# Binder replacements in a nanobody against a surface antigen

The target, a surface antigen or possibly one domain of it: MTNPNLTNTNNQTSRVNIDPNDHWRSSYATRPYYQEASLDTPDLDYDRDFSKAYELGSRARAEHDRNTQFEDVEGNLKESWEELKAESRLKWEQAKQAIKDAWDRI

The starting nanobody: QVQLQESGGGLVQAGGSLRLSCAASGRTSSIKKVAWFRQTPGKEREFVAAIIRMYGVTLYADSVKGRLTISRGNAKNTVSLQMNVLKPDDTAVYYCAARTRETGTRYGYWGQGTQVTVSS

Backbone model:
């Protein structure tokens, strides 16, 4: 299916152009790691705490070929997260799960 | 050792646009993060925006979100700051700064700055 305006089945164009915040802003609170992180921080905020994790996962996926496993780049992602997380209250293990969600979605 | 050079500053009317560029030379592979700061006379430098070398994720000060966009530049080893819907309060000298593996958490390298003046 080549025309996204005319077809119910054309999913391929949405994968190419999705800003991760368009998806994750509306869905992050459904994720198991959100519930876990809420025990530590009851007033979690998407823009403060999560948005950079999803951006990082999506950008990292795009820069690696399909053969690269998340575990192969986890160290790079942790290092990048430390540069980005100034306002985020997520611990690495919580952020890692959000990063992986975005990595896996593409 | 890293050298940074800003360009693209100038005079623009309120509501207008400018594109700043920061060109890096020297040991550019050691750069981890590039940021823009701005300063008006008599005040401390203010963080504006940053881009992480690895994967290109960006950070913005709240005062500039939605109006200014930091990105990798078109030329190799450059970073751009696209400035839209400029206000008189954006008038400042804009500095490019870099963190490297060797400078730790500090911005150890700075350009000379480029003046941006926004007239009402």
């Amino acid at each position: 299916m080549t025309n996204p305006n005319l077809t119910n089945t054309n999913n391929q164009t949405s994968r190419v152009n999705i800003d991760p915040n368009d998806h994750w802003r509306s869905s992050y609170a459904t994720r198991p790691y959100y519930q876990e992180a809420s025990l530590d921080t009851p007033d979690l905020d998407y823009d403060r705490d999560f948005s950079k994790a999803y951006e990082l996962g999506s950008r990292a996926r795009a820069e690696h070929d399909r053969n690269t496993q998340f575990e192969d780049v986890e160290g790079n992602l942790k290092e990048s997260w430390e540069e980005l997380k100034a306002e985020s209250r997520l611990k690495w293990e919580q952020a890692k799960q959000a990063i992986k969600d975005a990595w896996d979605r593409i | 050792q890293v050298q940074l050079q800003e360009s693209g500053g100038g005079l623009v009317q309120a509501g207008g646009s400018l594109r700043l560029s920061c060109a890096a030379s020297g040991r550019t592979s050691s750069i981890k993060k590039v940021a823009w700061f701005r300063q008006t006379p008599g005040k401390e430098r203010e963080f504006v925006a940053a881009i992480i070398r690895m994967y290109g994720v960006t950070l913005y000060a709240d005062s500039v979100k939605g109006r200014l966009t930091i990105s990798r530049g078109n030329a190799k080893n450059t970073v751009s700051l696209q400035m839209n819907v400029l206000k008189p309060d954006d008038t400042a000298v804009y500095y490019c700064a870099a963190r490297t593996r060797e400078t730790g958490t500090r911005y150890g390298y700075w350009g000379q700055g480029t003046q941006v003046t926004v007239s009402s």

The site was mostly helical, running from target Lys52 to Glu63 and from Val73 to Leu84, with His64, Lys85 and Ala86 in adjoining loops. It offered hydrophobic surface at Leu56, Ala60, Leu77 and Leu84, and acidic side chains including Glu63, Glu79 and Glu83.

The binder approached mainly through CDR2, where Ile52, Met54, Tyr55, Val57 and Leu59 lay against the target. Binder Lys32, Arg72 and Arg99 formed salt bridges with target Glu79, Glu63 and Glu83, respectively.

All structures and binding outcomes here were computed, and none was measured. Numbering is sequential along each chain, with no antibody scheme. A script made each step's replacements, always in the binder, on the running best.

## Step 1: Arginine at 32, lysine at 55, proline at 56

With arginine in place of Lys32, lysine in place of Tyr55 and proline in place of Gly56, the predicted binding fell far below that of the start. No reliable pose emerged. In CDR2, Tyr55 had lain against target Leu56, Ala60, Glu63, His64, Asn76 and Leu77, hydrogen bonding to His64. Losing that ring was a plausible cause, though the replacements were not separated.

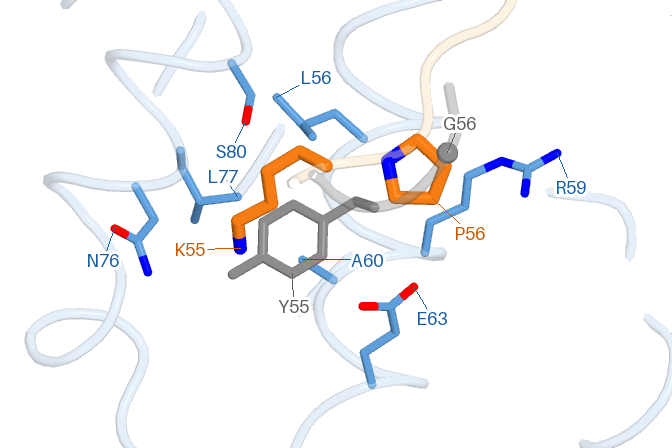
Lysine at 55 and proline at 56 on the earlier pose near target Leu56, Arg59 and Glu63, with old side chains gray, new ones orange and target residues blue. The close-ups each come from a single predicted structure, whose polar contacts are dashed; the description keeps to bonds found in a majority of the models.

## Step 2: Isoleucine at 33, leucine at 55

Isoleucine in place of Lys33 and leucine in place of Tyr55 yielded a much looser predicted binder, with no dependable pose. Isoleucine could not supply the hydrogen bond from Lys33, in CDR1, to the backbone of target Glu83. Leucine was hydrophobic but lacked tyrosine's reach and hydroxyl. Either loss could have mattered.

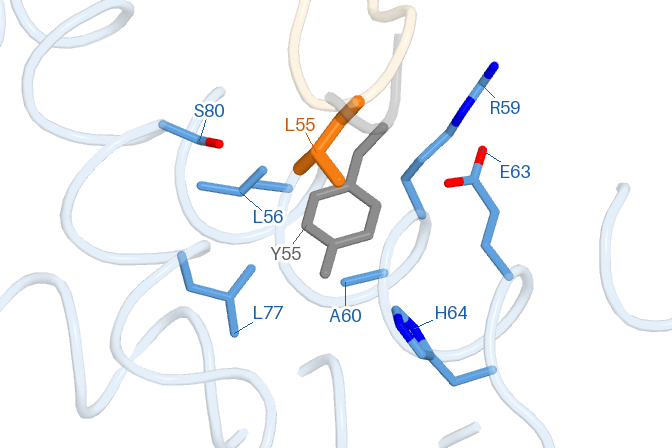
Leucine at 55 near target Leu56, Ala60, His64 and Leu77.

## Step 3: Leucine at 56

Leucine in place of Gly56 was likely a setback for binding. Both residues only grazed target Arg59, and the bridge from framework Arg72 to target Glu63 disappeared. The larger side chain gained nothing, and the loop may have depended on glycine's backbone freedom.

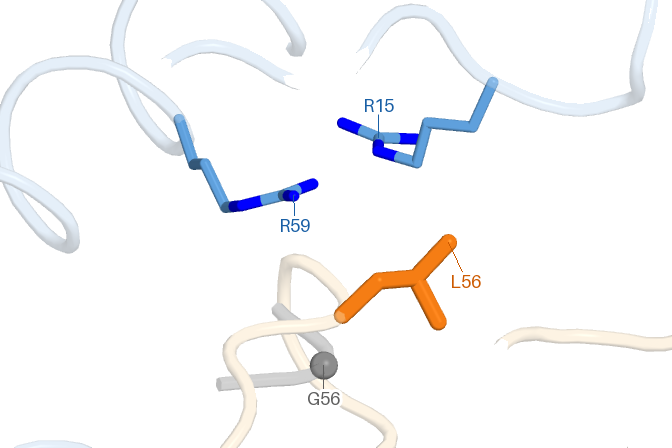
Leucine at 56 with target Arg15 and Arg59.

## Step 4: Lysine at 55 and 99

As long as it carried lysine in place of both Tyr55 and Arg99, the binder was predicted to underperform the running best badly. It could not be placed with confidence. Lysine might have preserved the CDR3 salt bridge from position 99 to target Glu83, so the missing aromatic ring was the likelier cause.

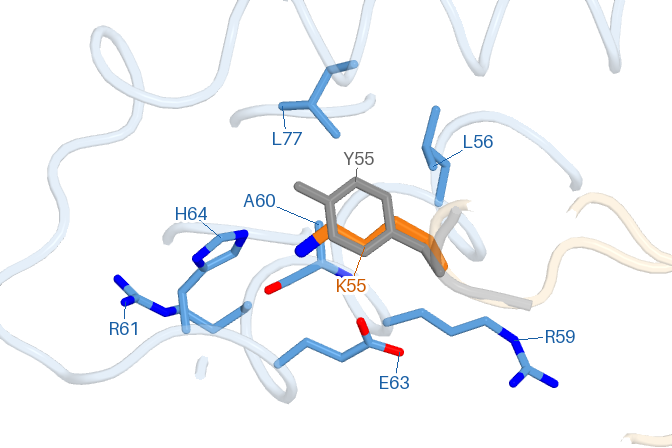
Lysine at 55 on the earlier pose near target Leu56, Glu63 and His64.

## Step 5: Isoleucine at 56

With isoleucine in place of Gly56, the design likely ranked far below the running best as a binder, and its pose was unresolved. Glycine had hardly met target Arg59, so lost contact explained little. Isoleucine branches next to the backbone and may have constrained the loop even more than leucine.

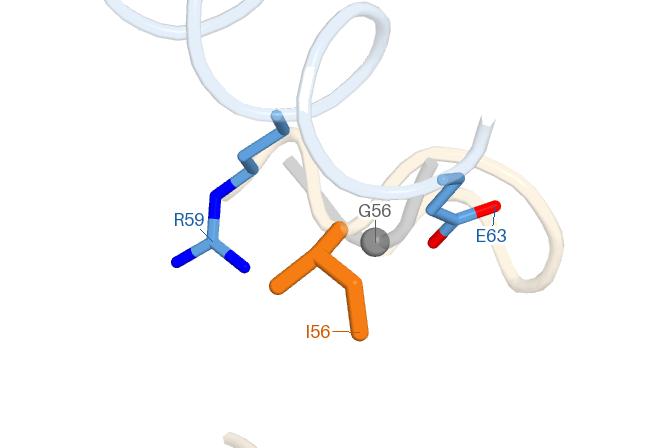
Isoleucine at 56 on the earlier pose near target Arg59 and Glu63.

## Step 6: Methionine at 57

Methionine in place of Val57 yielded a tighter predicted binder and became the running best. Valine had touched target Glu55, Leu56 and Leu84. The longer, flexible methionine kept these and reached Lys52 and Arg59, probably covering more of the leucine patch and its rim. Binder Met54 also met target Ser80. The Arg72 bridge was lost, so it appeared dispensable.

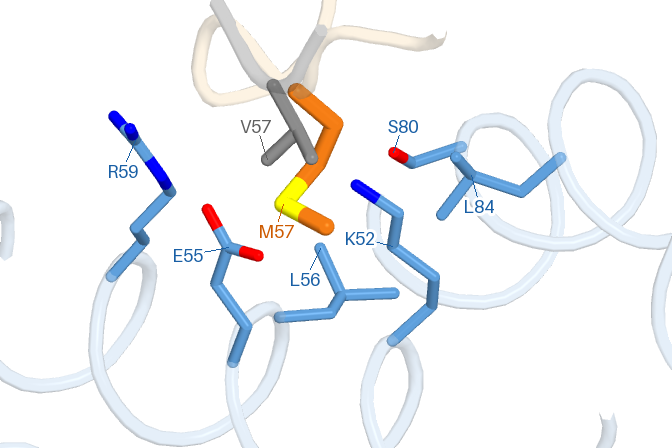
Methionine at 57 among target Lys52, Leu56, Arg59 and Leu84, with the old binder laid onto the new pose.

## Step 7: Leucine at 58

Leucine in place of Thr58 was likely a wash for binding and was not kept. The backbone hydrogen bond to target Lys52 gave way to glancing contact with Lys52 and Leu84, and binder Met54 left target Glu79. Possibly in compensation, the binder's Tyr55 backbone bonded to target Arg59, and its Arg101 paired with target Glu79.

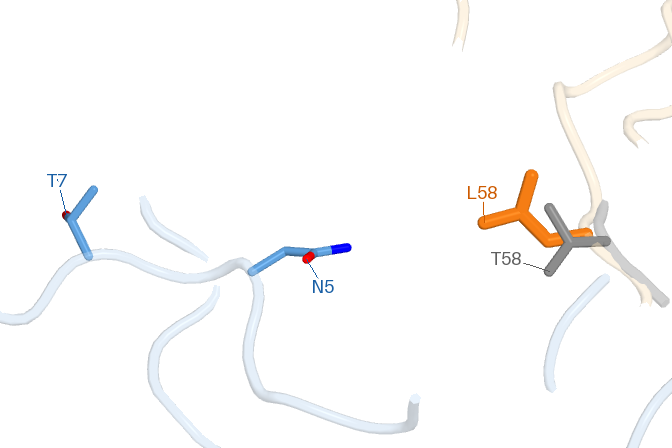
Leucine at 58 with target Asn5 and Thr7.

## Step 8: Tryptophan at 53, valine at 57

With tryptophan in place of Arg53 and valine in place of Met57, the binder was predicted to track the running best closely, and neither was kept. Position 53 made no lasting target contact either way. Valine lost target Lys52 and binder Met54 lost target Glu79 and Ser80, while binder Leu59 reached Lys52 and the Arg72 bridge returned. Tryptophan may have indirectly offset the loss of methionine.

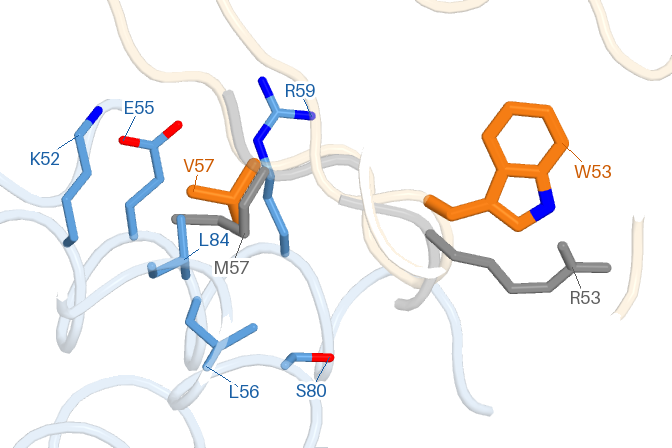
Valine at 57 and tryptophan at 53, with target Glu55, Leu56, Arg59 and Leu84.

## Step 9: Arginine at 54, glycine at 55, glutamine at 59

With arginine in place of Met54, glycine in place of Tyr55 and glutamine in place of Leu59, the design likely ranked far lower as a binder. No credible pose was found. Met54 had covered target Asn76, Glu79 and Ser80, and Leu59 had rested on target Leu84. Removing the whole Tyr55 side chain may have sufficed, so the result said little about the other replacements.

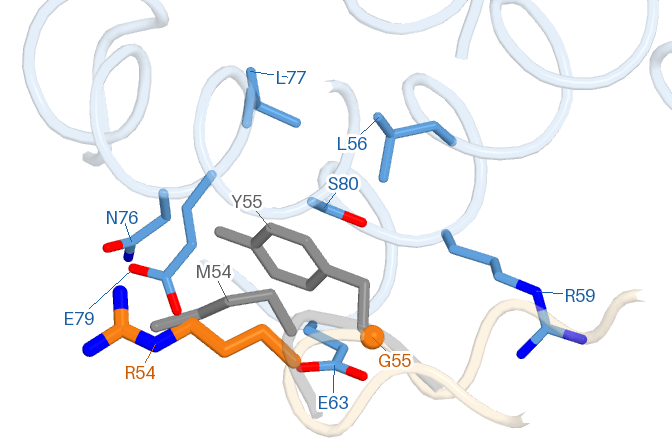
Glycine at 55 and arginine at 54 on the earlier pose near target Leu56, Asn76 and Glu79.

## Step 10: Asparagine at 32, phenylalanine at 59, glycine at 99

Asparagine in place of Lys32, phenylalanine in place of Leu59 and glycine in place of Arg99 yielded a looser predicted binder. Both basic residues had been bridging to target Glu83; asparagine only brushed it, and glycine made no stable contact. Phenylalanine sat on target Lys85 rather than Leu84. New bridges from binder Lys33 to target Glu83 and binder Arg101 to target Glu79 apparently did not make up the difference.

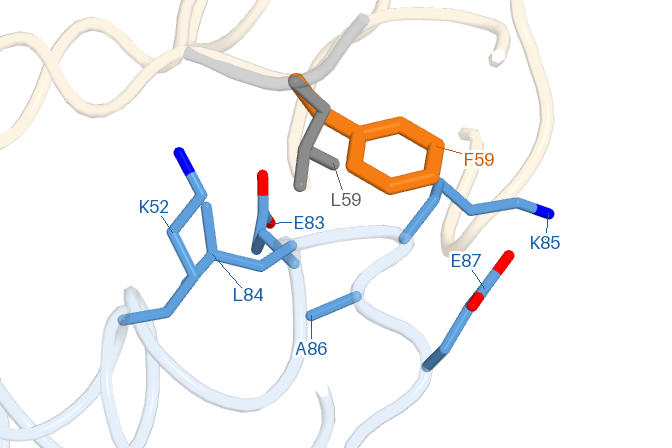
Phenylalanine at 59 near target Leu84, Lys85 and Ala86.

## Step 11: Aspartate at 52, asparagine at 54, serine at 58

Aspartate in place of Ile52, asparagine in place of Met54 and serine in place of Thr58 were likely a major setback for binding, leaving no trustworthy pose. Ile52 had nestled against target Ser80, Glu83 and Leu84. Aspartate would have put negative charge beside a glutamate and a leucine, a plausible but unisolated cause.

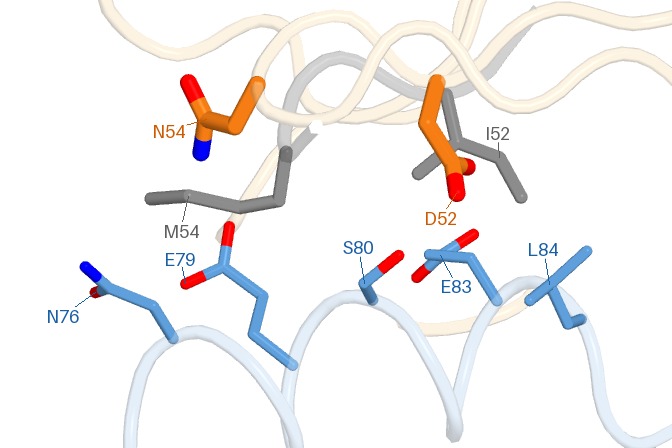
Aspartate at 52 and asparagine at 54 on the earlier pose near target Ser80, Glu83 and Leu84.

## Step 12: Isoleucine at 32, aspartate at 57

As long as it had isoleucine in place of Lys32 and aspartate in place of Met57, the binder was expected to trail the running best by a wide margin. Isoleucine touched target Glu83 but could not pair with it, although binder Lys33 did. Aspartate bridged to target Arg59 but lost Lys52 and Glu55. Holding a charge against target Leu56 and Leu84 probably cost more than that bridge returned.

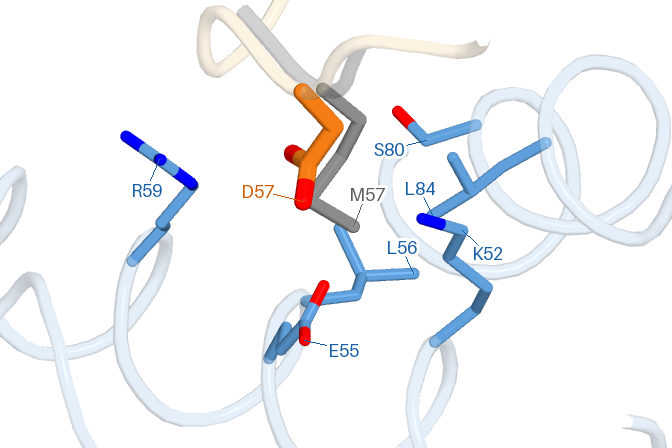
Aspartate at 57 among target Leu56, Arg59 and Leu84.

## Step 13: Phenylalanine at 56 and 59

With phenylalanine in place of both Gly56 and Leu59, the design likely ranked far below the running best as a binder. The ring at 56 reached target Glu63, but the one at 59 only skimmed target Lys52 and Leu84, loosening leucine's former contact. Binder Lys33 also lost its backbone bond to target Glu83. The result fitted the earlier intolerance of bulk at 56.

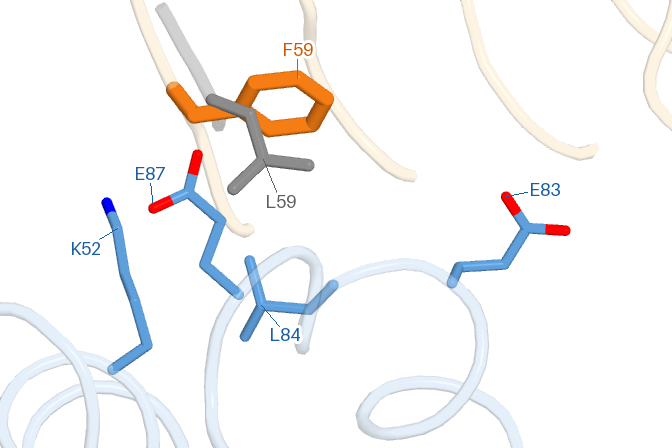
Phenylalanine at 59 near target Lys52 and Leu84.

## Step 14: Valine at 52, arginine at 54, tryptophan at 99

Valine in place of Ile52, arginine in place of Met54 and tryptophan in place of Arg99 yielded a tighter predicted binder, and all were carried forward. Valine kept target Glu83 and Leu84 but lost Ser80. Arginine retained methionine's backbone bond to target Ser80, adding a hydrogen bond to Asn76 and a bridge to Glu79. Tryptophan lay against target Glu83 without the former salt bridge, and binder Arg101 paired with target Glu79. Better pairing with this acidic edge may have helped, but no replacement could be credited alone.

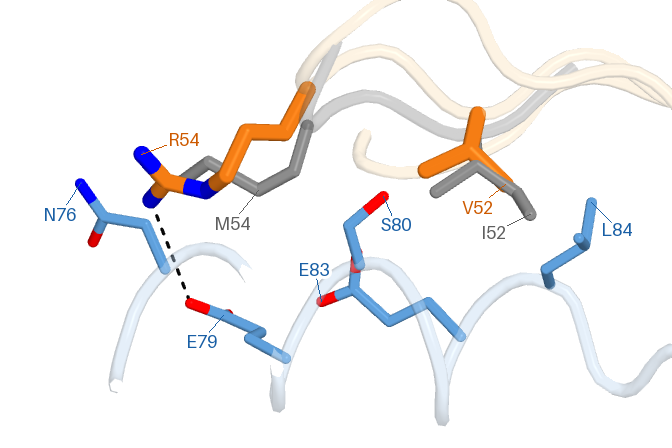
Arginine at 54 and valine at 52 near target Asn76, Glu79, Ser80 and Leu84.

## Step 15: Arginine at 33, tyrosine at 101

Arginine in place of Lys33 and tyrosine in place of Arg101 were likely a severe setback for binding, and no pose could be trusted. Tyrosine lacked the charge for the CDR3 bridge to target Glu79. The bulkier arginine may also have fitted poorly where lysine had bonded to the backbone of target Glu83.

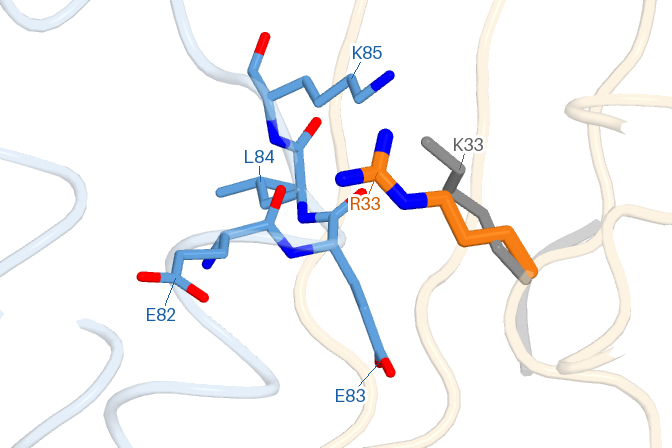
Arginine at 33 on the earlier pose near target Glu83 and Leu84.

## Step 16: Arginine at 32, leucine at 53

With arginine in place of Lys32 and leucine in place of Arg53, the design was predicted to outbind the running best, and it took over. Lys32 had by then only grazed target Glu83, whereas arginine's broad charged tip bridged both Glu79 and Glu83. Binder Val52 also gained contact with target Ser80. Position 53 stayed out of steady contact, so the new bridges were the likelier explanation, though leucine could have acted indirectly.

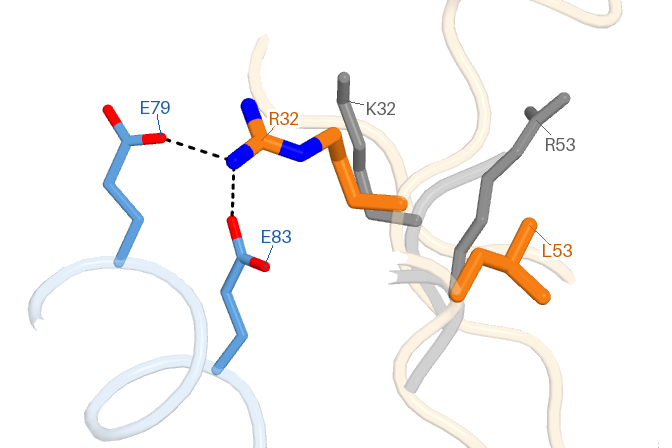
Arginine at 32 and leucine at 53, with target Glu79 and Glu83.

## Step 17: Leucine at 54

With leucine in place of Arg54, the design likely ranked far lower as a binder. In the running best, arginine no longer bridged to target Glu79, but it touched Asn76 and kept the backbone bond to Ser80. Leucine preserved both, while binder Arg101 lost its bridge, by then with target Glu83. The local contacts did not explain so large a drop; positive charge near the acidic edge may have mattered.

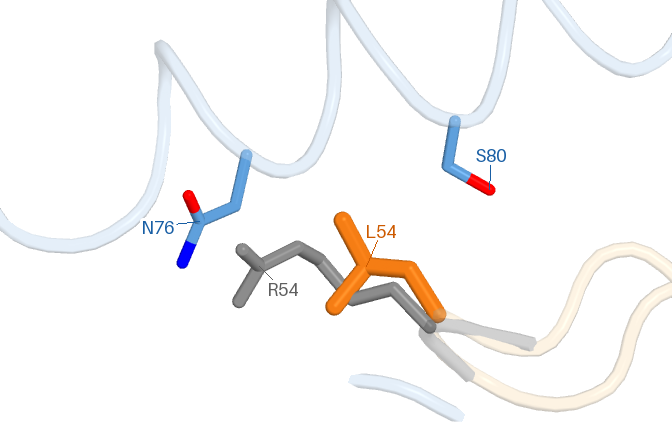
Leucine at 54 with target Asn76 and Ser80.

## Step 18: Serine at 57 and 58

Serine in place of both Met57 and Thr58 yielded a much looser predicted binder with no settled pose. Serine was too small and polar to cover target Leu56 and Leu84 as methionine had. Position 58 had bonded to target Lys52 through its backbone and had tolerated leucine, making position 57 the likelier cause.

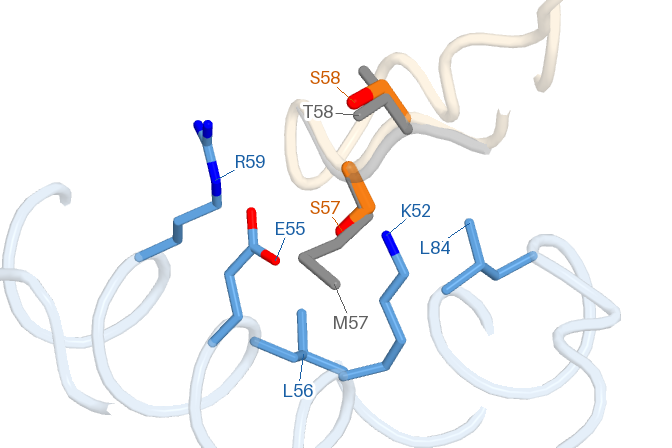
Serine at 57 and 58 on the earlier pose near target Lys52, Leu56 and Leu84.

## The resulting design

The overall best came from step 16: QVQLQESGGGLVQAGGSLRLSCAASGRTSSIRKVAWFRQTPGKEREFVAAIVLRYGMTLYADSVKGRLTISRGNAKNTVSLQMNVLKPDDTAVYYCAAWTRETGTRYGYWGQGTQVTVSS

It carried Arg32, Val52, Leu53, Arg54, Met57 and Trp99. Its predicted binding was far better than that of the start, and its interface was modelled with confidence.

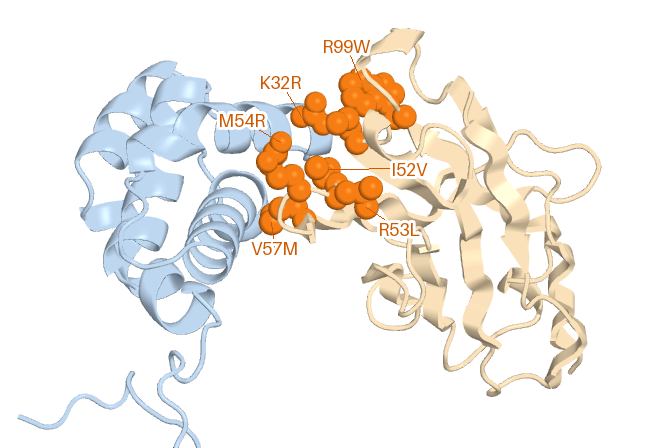
The whole final complex, with the target pale blue, the binder pale orange and side chains that differ from the start as orange spheres.

## What the target wanted

The predictions favored a hydrophobic CDR2 core. Binder Tyr55 spanned target Leu56, Ala60 and Leu77 and bonded to His64; every variant without it lost its pose, although each had other replacements too. Methionine at 57 suited target Leu56 and Leu84, and valine or isoleucine at 52 suited Leu84. Glycine was best left at 56, while positions 53 and 58 seemed more tolerant.

They also favored positive charge near target Glu79 and Glu83, from binder Arg32, Arg54 and Arg101, with Lys33 bonding to the backbone of Glu83. Position 99 could lie against that glutamate as tryptophan without a charge.

The clearest things to avoid were bulk at 56 and leucine at 54, both tested alone. Aspartate at 52 or 57, serine at 57 and phenylalanine at 59 appeared only in combinations predicted to bind worse, so the evidence against them was less direct.